Substitutions in a minibinder designed against an orchid acyl-coenzyme A thioesterase 13

The target was acyl-coenzyme A thioesterase 13 from Orchidaceae.

Target sequence: MERPQNSHTPPTSELPTAGTSVKRDAAARKWIEGILAKSPAAGSLDSWKGDLFDSTSLSGLRINFIGGGRALCSYRVHASVADEEGNLHLGAISTLIDDIGAAAIMSVVGEIKISVDFSISFFSQAKIGDEVEIEAKIVERRARLTMVAVELRHVGTNRLVATSRQWMSFSRALHQSNM

Starting binder sequence: DVIELPLTSEDLKLVIEYAGKVAPKNDEAKYFARHAKKLLSKSKDGTFTLRFPAGSKEAKKLLKEMKKYIKKKKKK

The two are predicted to dock like this:
């Protein structure tokens, strides 16, 4: 028994080795894929109630890349996430931002505990049938805090739909000497 | 030009309450209420700030209604 510690081994915030980096990238991708696996078929389901909110909001998301503090996804707006005017719900945009931003952070630090600050700026609408690209990147790290920035852009026009910054805290891994 | 609505954890509770009142007629309120609940469950005295540039009618309407409700509840 090399380390008879309690079961709590903090996720490392150290600069990843190739093996460690690959595991965190895979875990972040698997976490998003777990949300997607619960997604109902788009269109007619009354799935906005109960435990399916994130899954409904993310339904149809395609992961292009998650790793190294970055996540890049494509998303086509479908009727079940749009209002009566065909506009992607601002709350669905907020959910996409929060979950994809979390995935980017998970790819570096392994877990997320607390949102400390969360700002979203909405610039334009996305309509049913539109494709948006969603990119999350870690842009600042300080002690126990990490900031992720997220952008949603309309693919055809490159017009900015929304941007976000979110500061998140990790449990306790940030005090490691590997910083 | 940017309209901001900074929300404390107490304000998020009011947003959730307001959304419950309007949810039958407003799917956007359902979305914000669910998001606000998620933030509360992982927030510790954090903030949630919505920013809307000039010209966003839907955002301005939602912000105005939320601000009015928060003001009403804080004044008693």
């Amino acid at each position: 028994m090399e380390r008879p510690q309690n079961s709590h081994t903090p996720p490392t915030s150290e600069l990843p080795t190739a093996g460690t980096s690959v595991k965190r990238d895979a875990a972040a991708r698997k976490w998003i894929e777990g949300i997607l696996a619960k997604s109902p078929a788009a269109g007619s389901l009354d799935s906005w109630k109960g435990d399916l909110f994130d899954s409904t909001s993310l339904s149809g998301l395609r992961i292009n890349f998650i790793g190294g503090g970055r996540a890049l996804c494509s998303y086509r707006v479908h009727a079940s996430v749009a209002d009566e005017e065909g506009n992607l719900h601002l709350g669905a945009i907020s959910t996409l931002i929060d979950d994809i931003g979390a995935a980017a952070i998970m790819s570096v630090v392994g877990e997320i505990k607390i949102s400390v600050d969360f700002s979203i700026s909405f610039f334009s609408q996305a309509k049913i049938g539109d494709e948006v690209e969603i990119e999350a990147k870690i842009v600042e790290r300080r002690a126990r805090l990490t900031m992720v920035a997220v952008e949603l852009r309309h693919v055809g026009t490159n017009r900015l739909v929304a941007t976000s910054r979110q500061w998140m805290s990790f449990s306790r891994a940030l005090h490691q000497s590997n910083m | 030009d940017v309209i901001e609505l900074p929300l404390t954890s107490e304000d998020l509770k009011l947003v959730i309450e307001y959304a419950g009142k309007v949810a039958p007629k407003n799917d956007e309120a359902k979305y914000f209420a669910r998001h606000a609940k998620k933030l509360l469950s992982k927030s510790k005295d954090g903030t949630f700030t919505l920013r809307f540039p000039a010209g966003s009618k839907e955002a301005k309407k939602l912000l105005k209604e939320m601000k009015k409700y928060i003001k009403k509840k804080k004044k008693k």

Every structure and outcome described here was computed, and none rests on a binding measurement.

Step 1 made the substitution D45K in a binder loop, where the aspartate had no lasting contact with the target. Computed binding was about the same, and the starting design remained the parent sequence. The lysine only grazed target V116, so the reversed charge probably had little to act on.

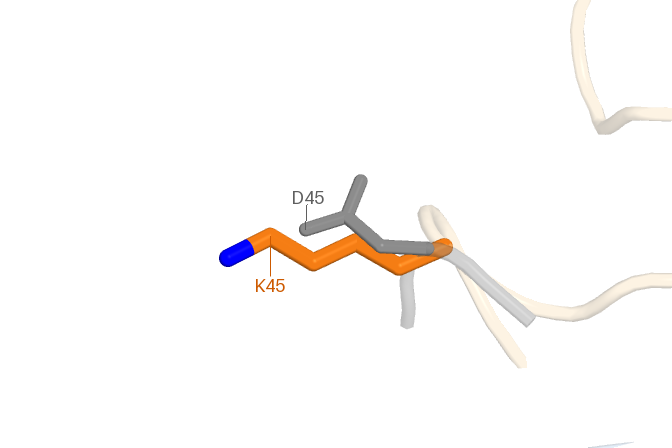
D45K is shown with the old side chain gray and the new one orange; target residues, blue in close-ups, lie too far away to be drawn. The close-ups each come from a single predicted structure, whose polar contacts are dashed; the description keeps to bonds found in a majority of the models.

Step 2 tested S56L at another loop position with no persistent target contact. The variant was more likely to bind, by the model, and became the parent sequence. The leucine lay against target F122 and Q125, suggesting that a larger nonpolar side chain covered surface the serine could not reach. Elsewhere, binder H35 gained a hydrogen bond to target D98, while binder F52 and P53 lost some packing.

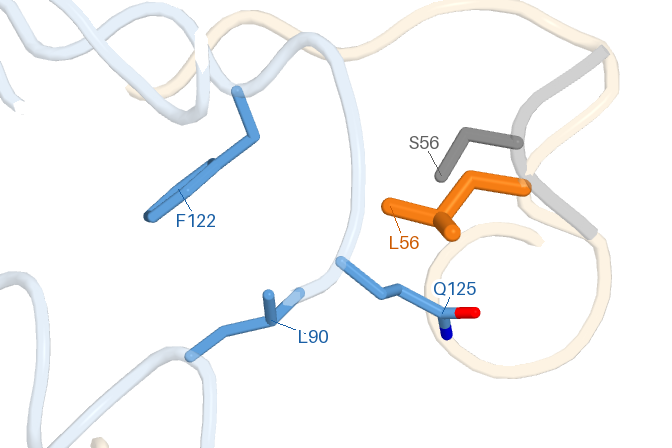
S56L is shown with target L90, F122 and Q125.

Step 3 introduced R34G in the binder's second helix, removing a side chain that rested on target F53. Computed binding went up, and the substitution was kept. Glycine hardly reached F53, but binder K30 and A33 now met target W48, and binder H35 met target T95. Removing the long arginine may have let the helix settle more favorably, despite glycine's usual cost to helix stability.

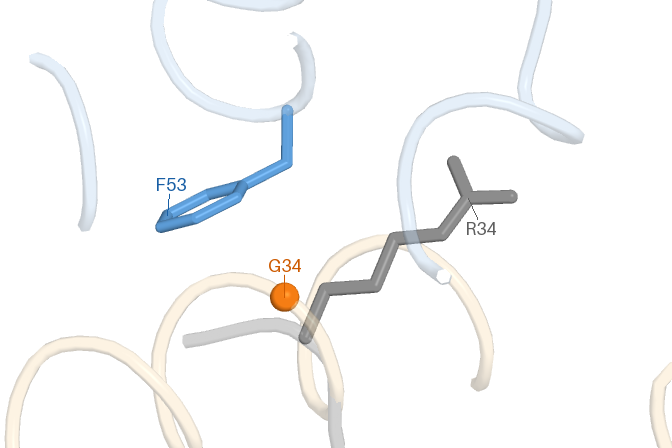
R34G is shown with target F53.

Step 4 combined Y31W, H35F and D45K. Binder Y31 had touched target L45, T56, S57, H89, G91 and A92 and hydrogen-bonded to the backbone of S80. Binder H35 had hydrogen-bonded to target S94 and D98, while binder D45 had no regular partner. Computed binding held level, and the parent sequence was retained. The tryptophan reached target F53 and V81 and hydrogen-bonded to H89, whereas the phenylalanine added packing against target I120 but gave up the histidine's hydrogen bonds. Gains and losses may have cancelled, or each may have been small.

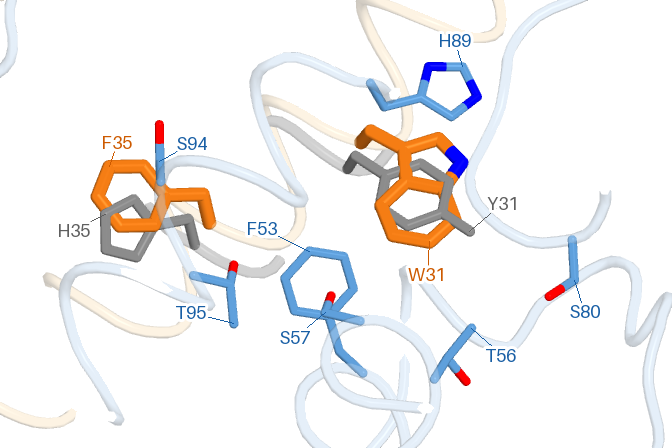
Y31W and H35F are shown with target F53, T56, S57, S80, H89, S94 and T95.

Step 5 made D27L, K38D and F48I together. Binder D27 had touched target L45, binder K38 had formed salt bridges with target D54 and D99, and binder F48 had covered target F118 and I120. Computed binding went down sharply, and the set was dropped. The variant could not be placed reliably on the target, so no new contacts could be read. A plausible cause was the acid introduced beside target D54, D98 and D99, although this step did not separate the substitutions.

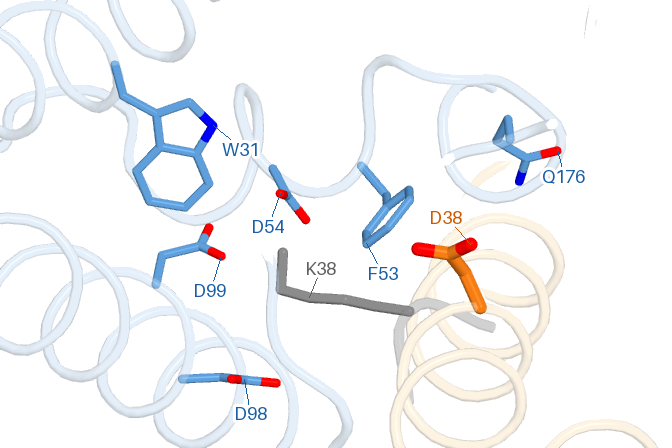
K38D is shown, with the variant overlaid on the earlier design's pose, beside target W31, F53, D54, D98, D99 and Q176.

Step 6 tested K42N, R51Y and L56Y. Binder K42 had formed a salt bridge with target D98 and hydrogen bonds with Q166 and the S115 backbone. Binder R51 had paired with the target strand at I120 and F122 and hydrogen-bonded to S119, and binder L56 had touched target F122, S124 and Q125. By the model, the variant was far less likely to bind, and it was discarded. The asparagine touched only target I114. The tyrosine at 51 kept the strand pairing but lost the bond to target S119, and that at 56 met target L90, F122 and Q125. The lost polar contacts probably contributed, though no single substitution could be blamed.

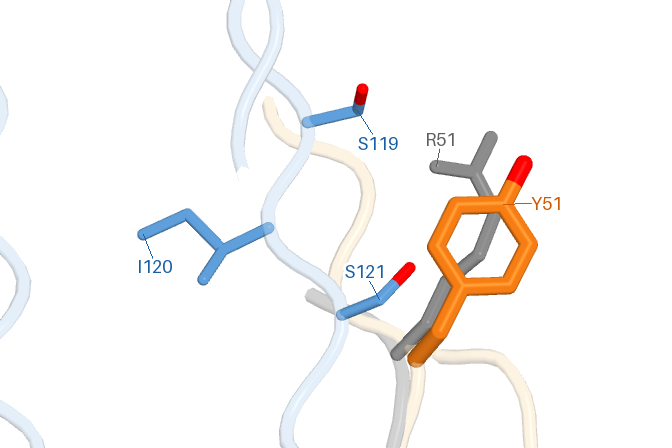
R51Y is shown with target S119, I120 and S121.

Step 7 combined H35F, K42R and T49I. Binder H35 and K42 had both engaged target D98, and binder T49 had made backbone hydrogen bonds with target F118 and I120. There was little change in computed binding, and the parent sequence stood. The arginine preserved the salt bridge, and the isoleucine preserved the backbone pairing, which probably explains why they were tolerated. The phenylalanine again lacked the histidine's hydrogen bonds, while binder K38 gained a salt bridge to target D98 that may have compensated.

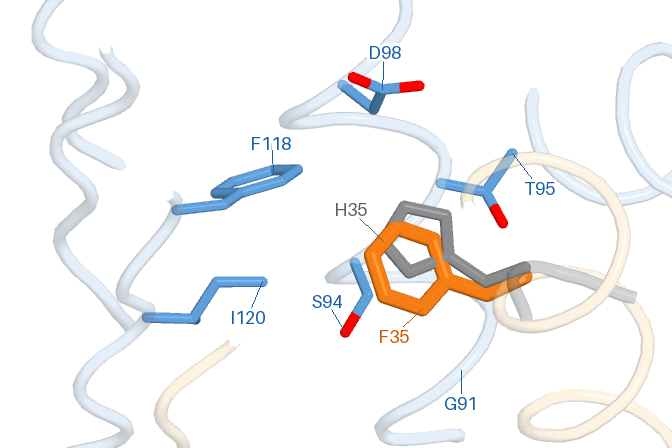
H35F is shown with target G91, S94, T95, D98, F118 and I120.

Step 8 made E28Q alone. The glutamate, in the binder's second helix, sat near the like charge of target D83 and hydrogen-bonded to target H89 and the backbone of L90 and G91. Computed binding went down, so the glutamate stayed. Of those hydrogen bonds, glutamine kept only the one to L90. Target L90 and G91 begin a helix, where exposed backbone amides suit a carboxylate, and this benefit apparently outweighed any repulsion from D83.

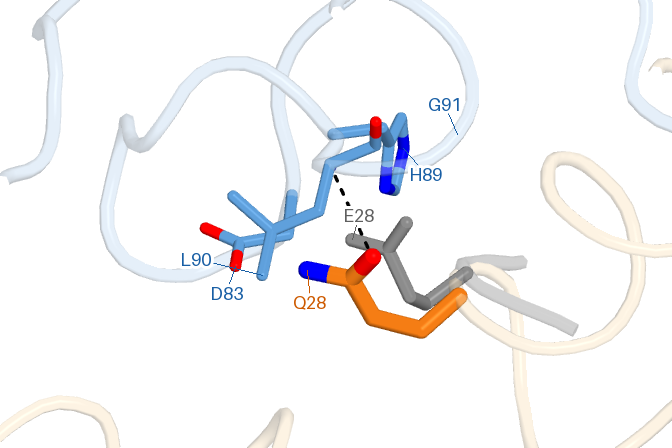
E28Q is shown with target D83, H89, L90 and G91.

Step 9 introduced G46I, L50N and E58P. Binder G46, in a loop, had only brushed target S115 and V116, and binder L50, in the second strand, had scarcely reached target I120 and F122. Binder E58, in the third helix, had lain near the like charge of target E85. The variant was much more likely to bind, by the model, and became the parent sequence. The isoleucine lay along target S115, V116 and D117, the asparagine met target F122, and the proline met target Q125. Added packing and relief of charge repulsion may both have helped, but their shares were not resolved.

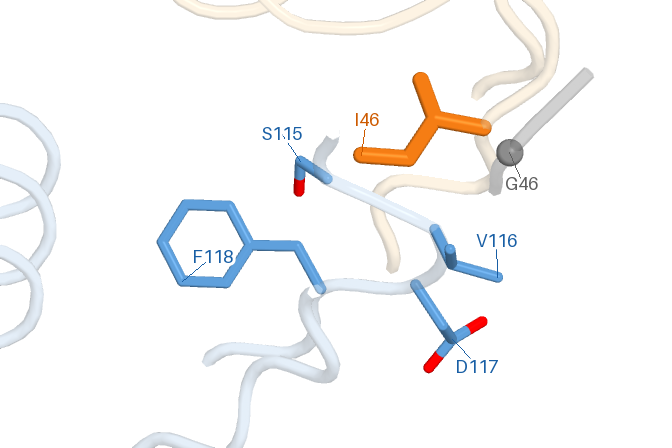
G46I is shown with target S115, V116, D117 and F118.

Step 10 tested Y31W, S41A and F52A. Binder Y31 had contacted target T56, H89, G91, A92 and the S80 backbone, binder S41 had no lasting contact, and binder F52 had rested on target L90 and F122. Computed binding went up, and all three were carried forward. The tryptophan added target F53, S57 and V81 and hydrogen-bonded to H89, while the alanines made little or no contact. Fuller occupation of this site by the larger ring was a possible reason. However, Y31W had brought no net gain in step 4, so any benefit may have depended on the accompanying residues.

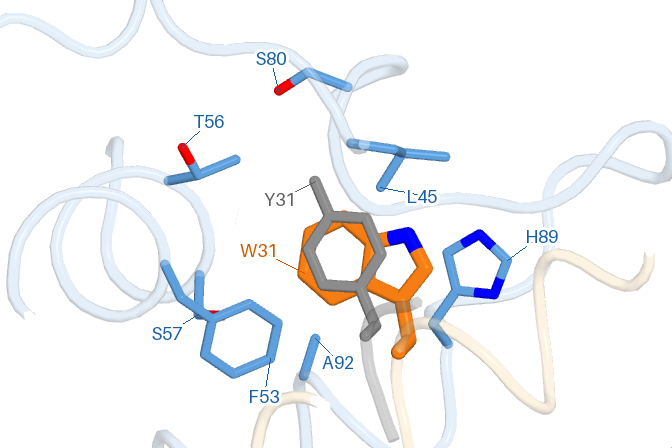
Y31W is shown with target L45, F53, T56, S57, S80, H89 and A92.

Step 11 made F48I on its own, replacing the ring that covered target F118 and I120. Computed binding barely moved, and the phenylalanine was retained. Isoleucine touched the same target residues, suggesting that nonpolar bulk sufficed here. This made F48I a less likely cause of the fall in step 5, although the parent sequence had since changed.

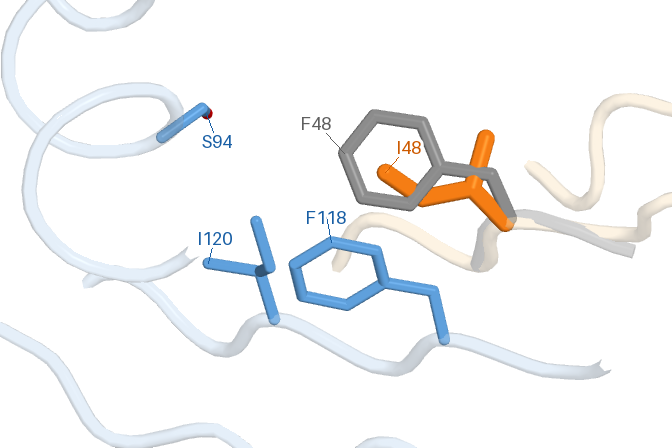
F48I is shown with target S94, F118 and I120.

Step 12 combined L40M, A41Q and K44Y. Binder L40 and A41 had no regular target partners, and binder K44 lay against the similarly charged target R172. The model left the variant about as likely to bind as the parent sequence, and it was not adopted. The tyrosine touched target I114, while the other new residues stayed clear of the target. The neighboring positive charges had perhaps cost little, as is common for flexible side chains.

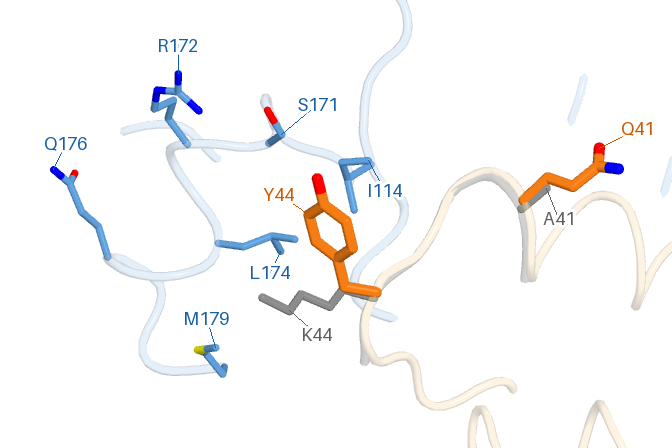
K44Y and A41Q are shown with target I114, S171, R172, L174, Q176 and M179.

Step 13 introduced K30Q, A52G and P58R. Binder K30 had rested on target W48, binder A52 had skimmed target F122, and binder P58 had touched target Q125. This variant was less likely to bind, by the model, and was set aside. The glutamine kept only marginal contact with target W48, the glycine still skimmed F122, and the arginine traded Q125 for a salt bridge with target D83. Lost packing or a more flexible backbone may have outweighed the new charge pair.

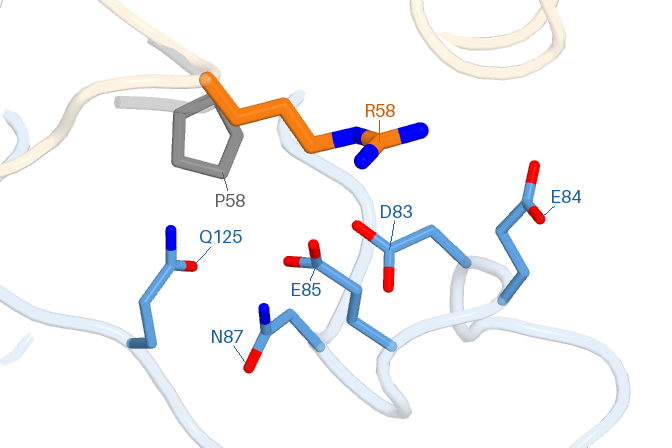
P58R is shown with target D83, E84, E85, N87 and Q125.

Step 14 tested L39I in the binder's second helix, where the leucine touched target F118. Computed binding was essentially unchanged, and the leucine remained. Isoleucine kept the same contact, consistent with a site that accepts either shape of aliphatic side chain.

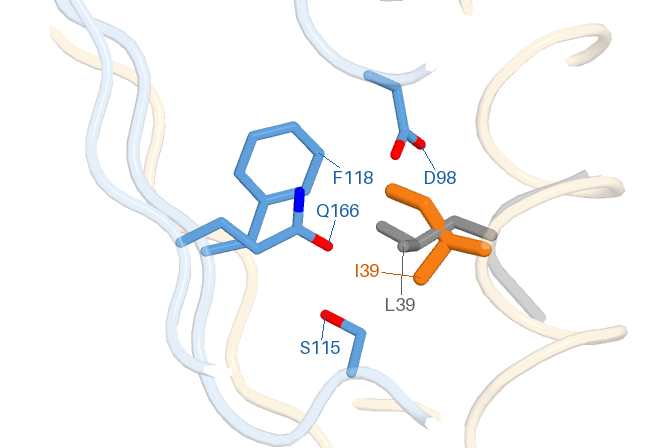
L39I is shown with target D98, S115, F118 and Q166.

Step 15 made S43M in the following loop, where the serine lay against target S115. Computed binding went down, and the substitution was rejected. Methionine still touched S115, but binder K42 lost its backbone hydrogen bond to that residue and binder I46 lost contact with target V116. The longer side chain probably shifted the loop against the target strand.

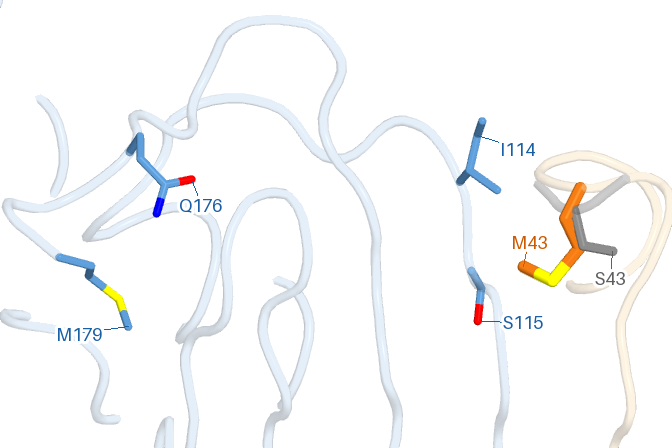
S43M is shown with target I114, S115, Q176 and M179.

The best design was the one from step 10, carrying Y31W, R34G, S41A, G46I, L50N, F52A, S56L and E58P. By the model it was far more likely to bind than the starting design, and its interface was predicted with confidence.

Final binder sequence: DVIELPLTSEDLKLVIEYAGKVAPKNDEAKWFAGHAKKLLAKSKDITFTNRAPAGLKPAKKLLKEMKKYIKKKKKK

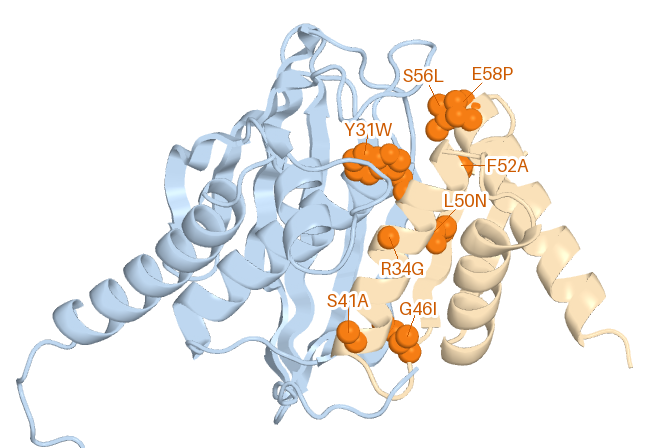
The whole final complex is shown with the target pale blue, the binder pale orange and the side chains that differ from the start as orange spheres.

Overall, the predictions favored a binder that paired a strand with target F118, I120 and F122, through the backbone of binder positions 47, 49 and 51, and laid a helix alongside. On that helix they favored an acid at 28 facing target H89 and L90, a large aromatic at 31 between target F53 and H89, and positive charges at 38 and 42 facing the acidic patch of target D54, D98 and D99. Histidine at 35 bonded to target S94 and D98, though phenylalanine was tolerated in combinations. Binder positions 39 and 48 accepted alternative nonpolar side chains over target F118. Small residues were preferred at 34 and 43, and leucine over serine at 56, while binder I46, N50 and P58 were favored as a group.

The predictions argued against neutralizing binder E28 or placing a long side chain at 43. With less certainty, because the substitutions came in combinations, they also argued against removing the positive charge at 38 or 42 and against giving up the packing on target W48 and Q125.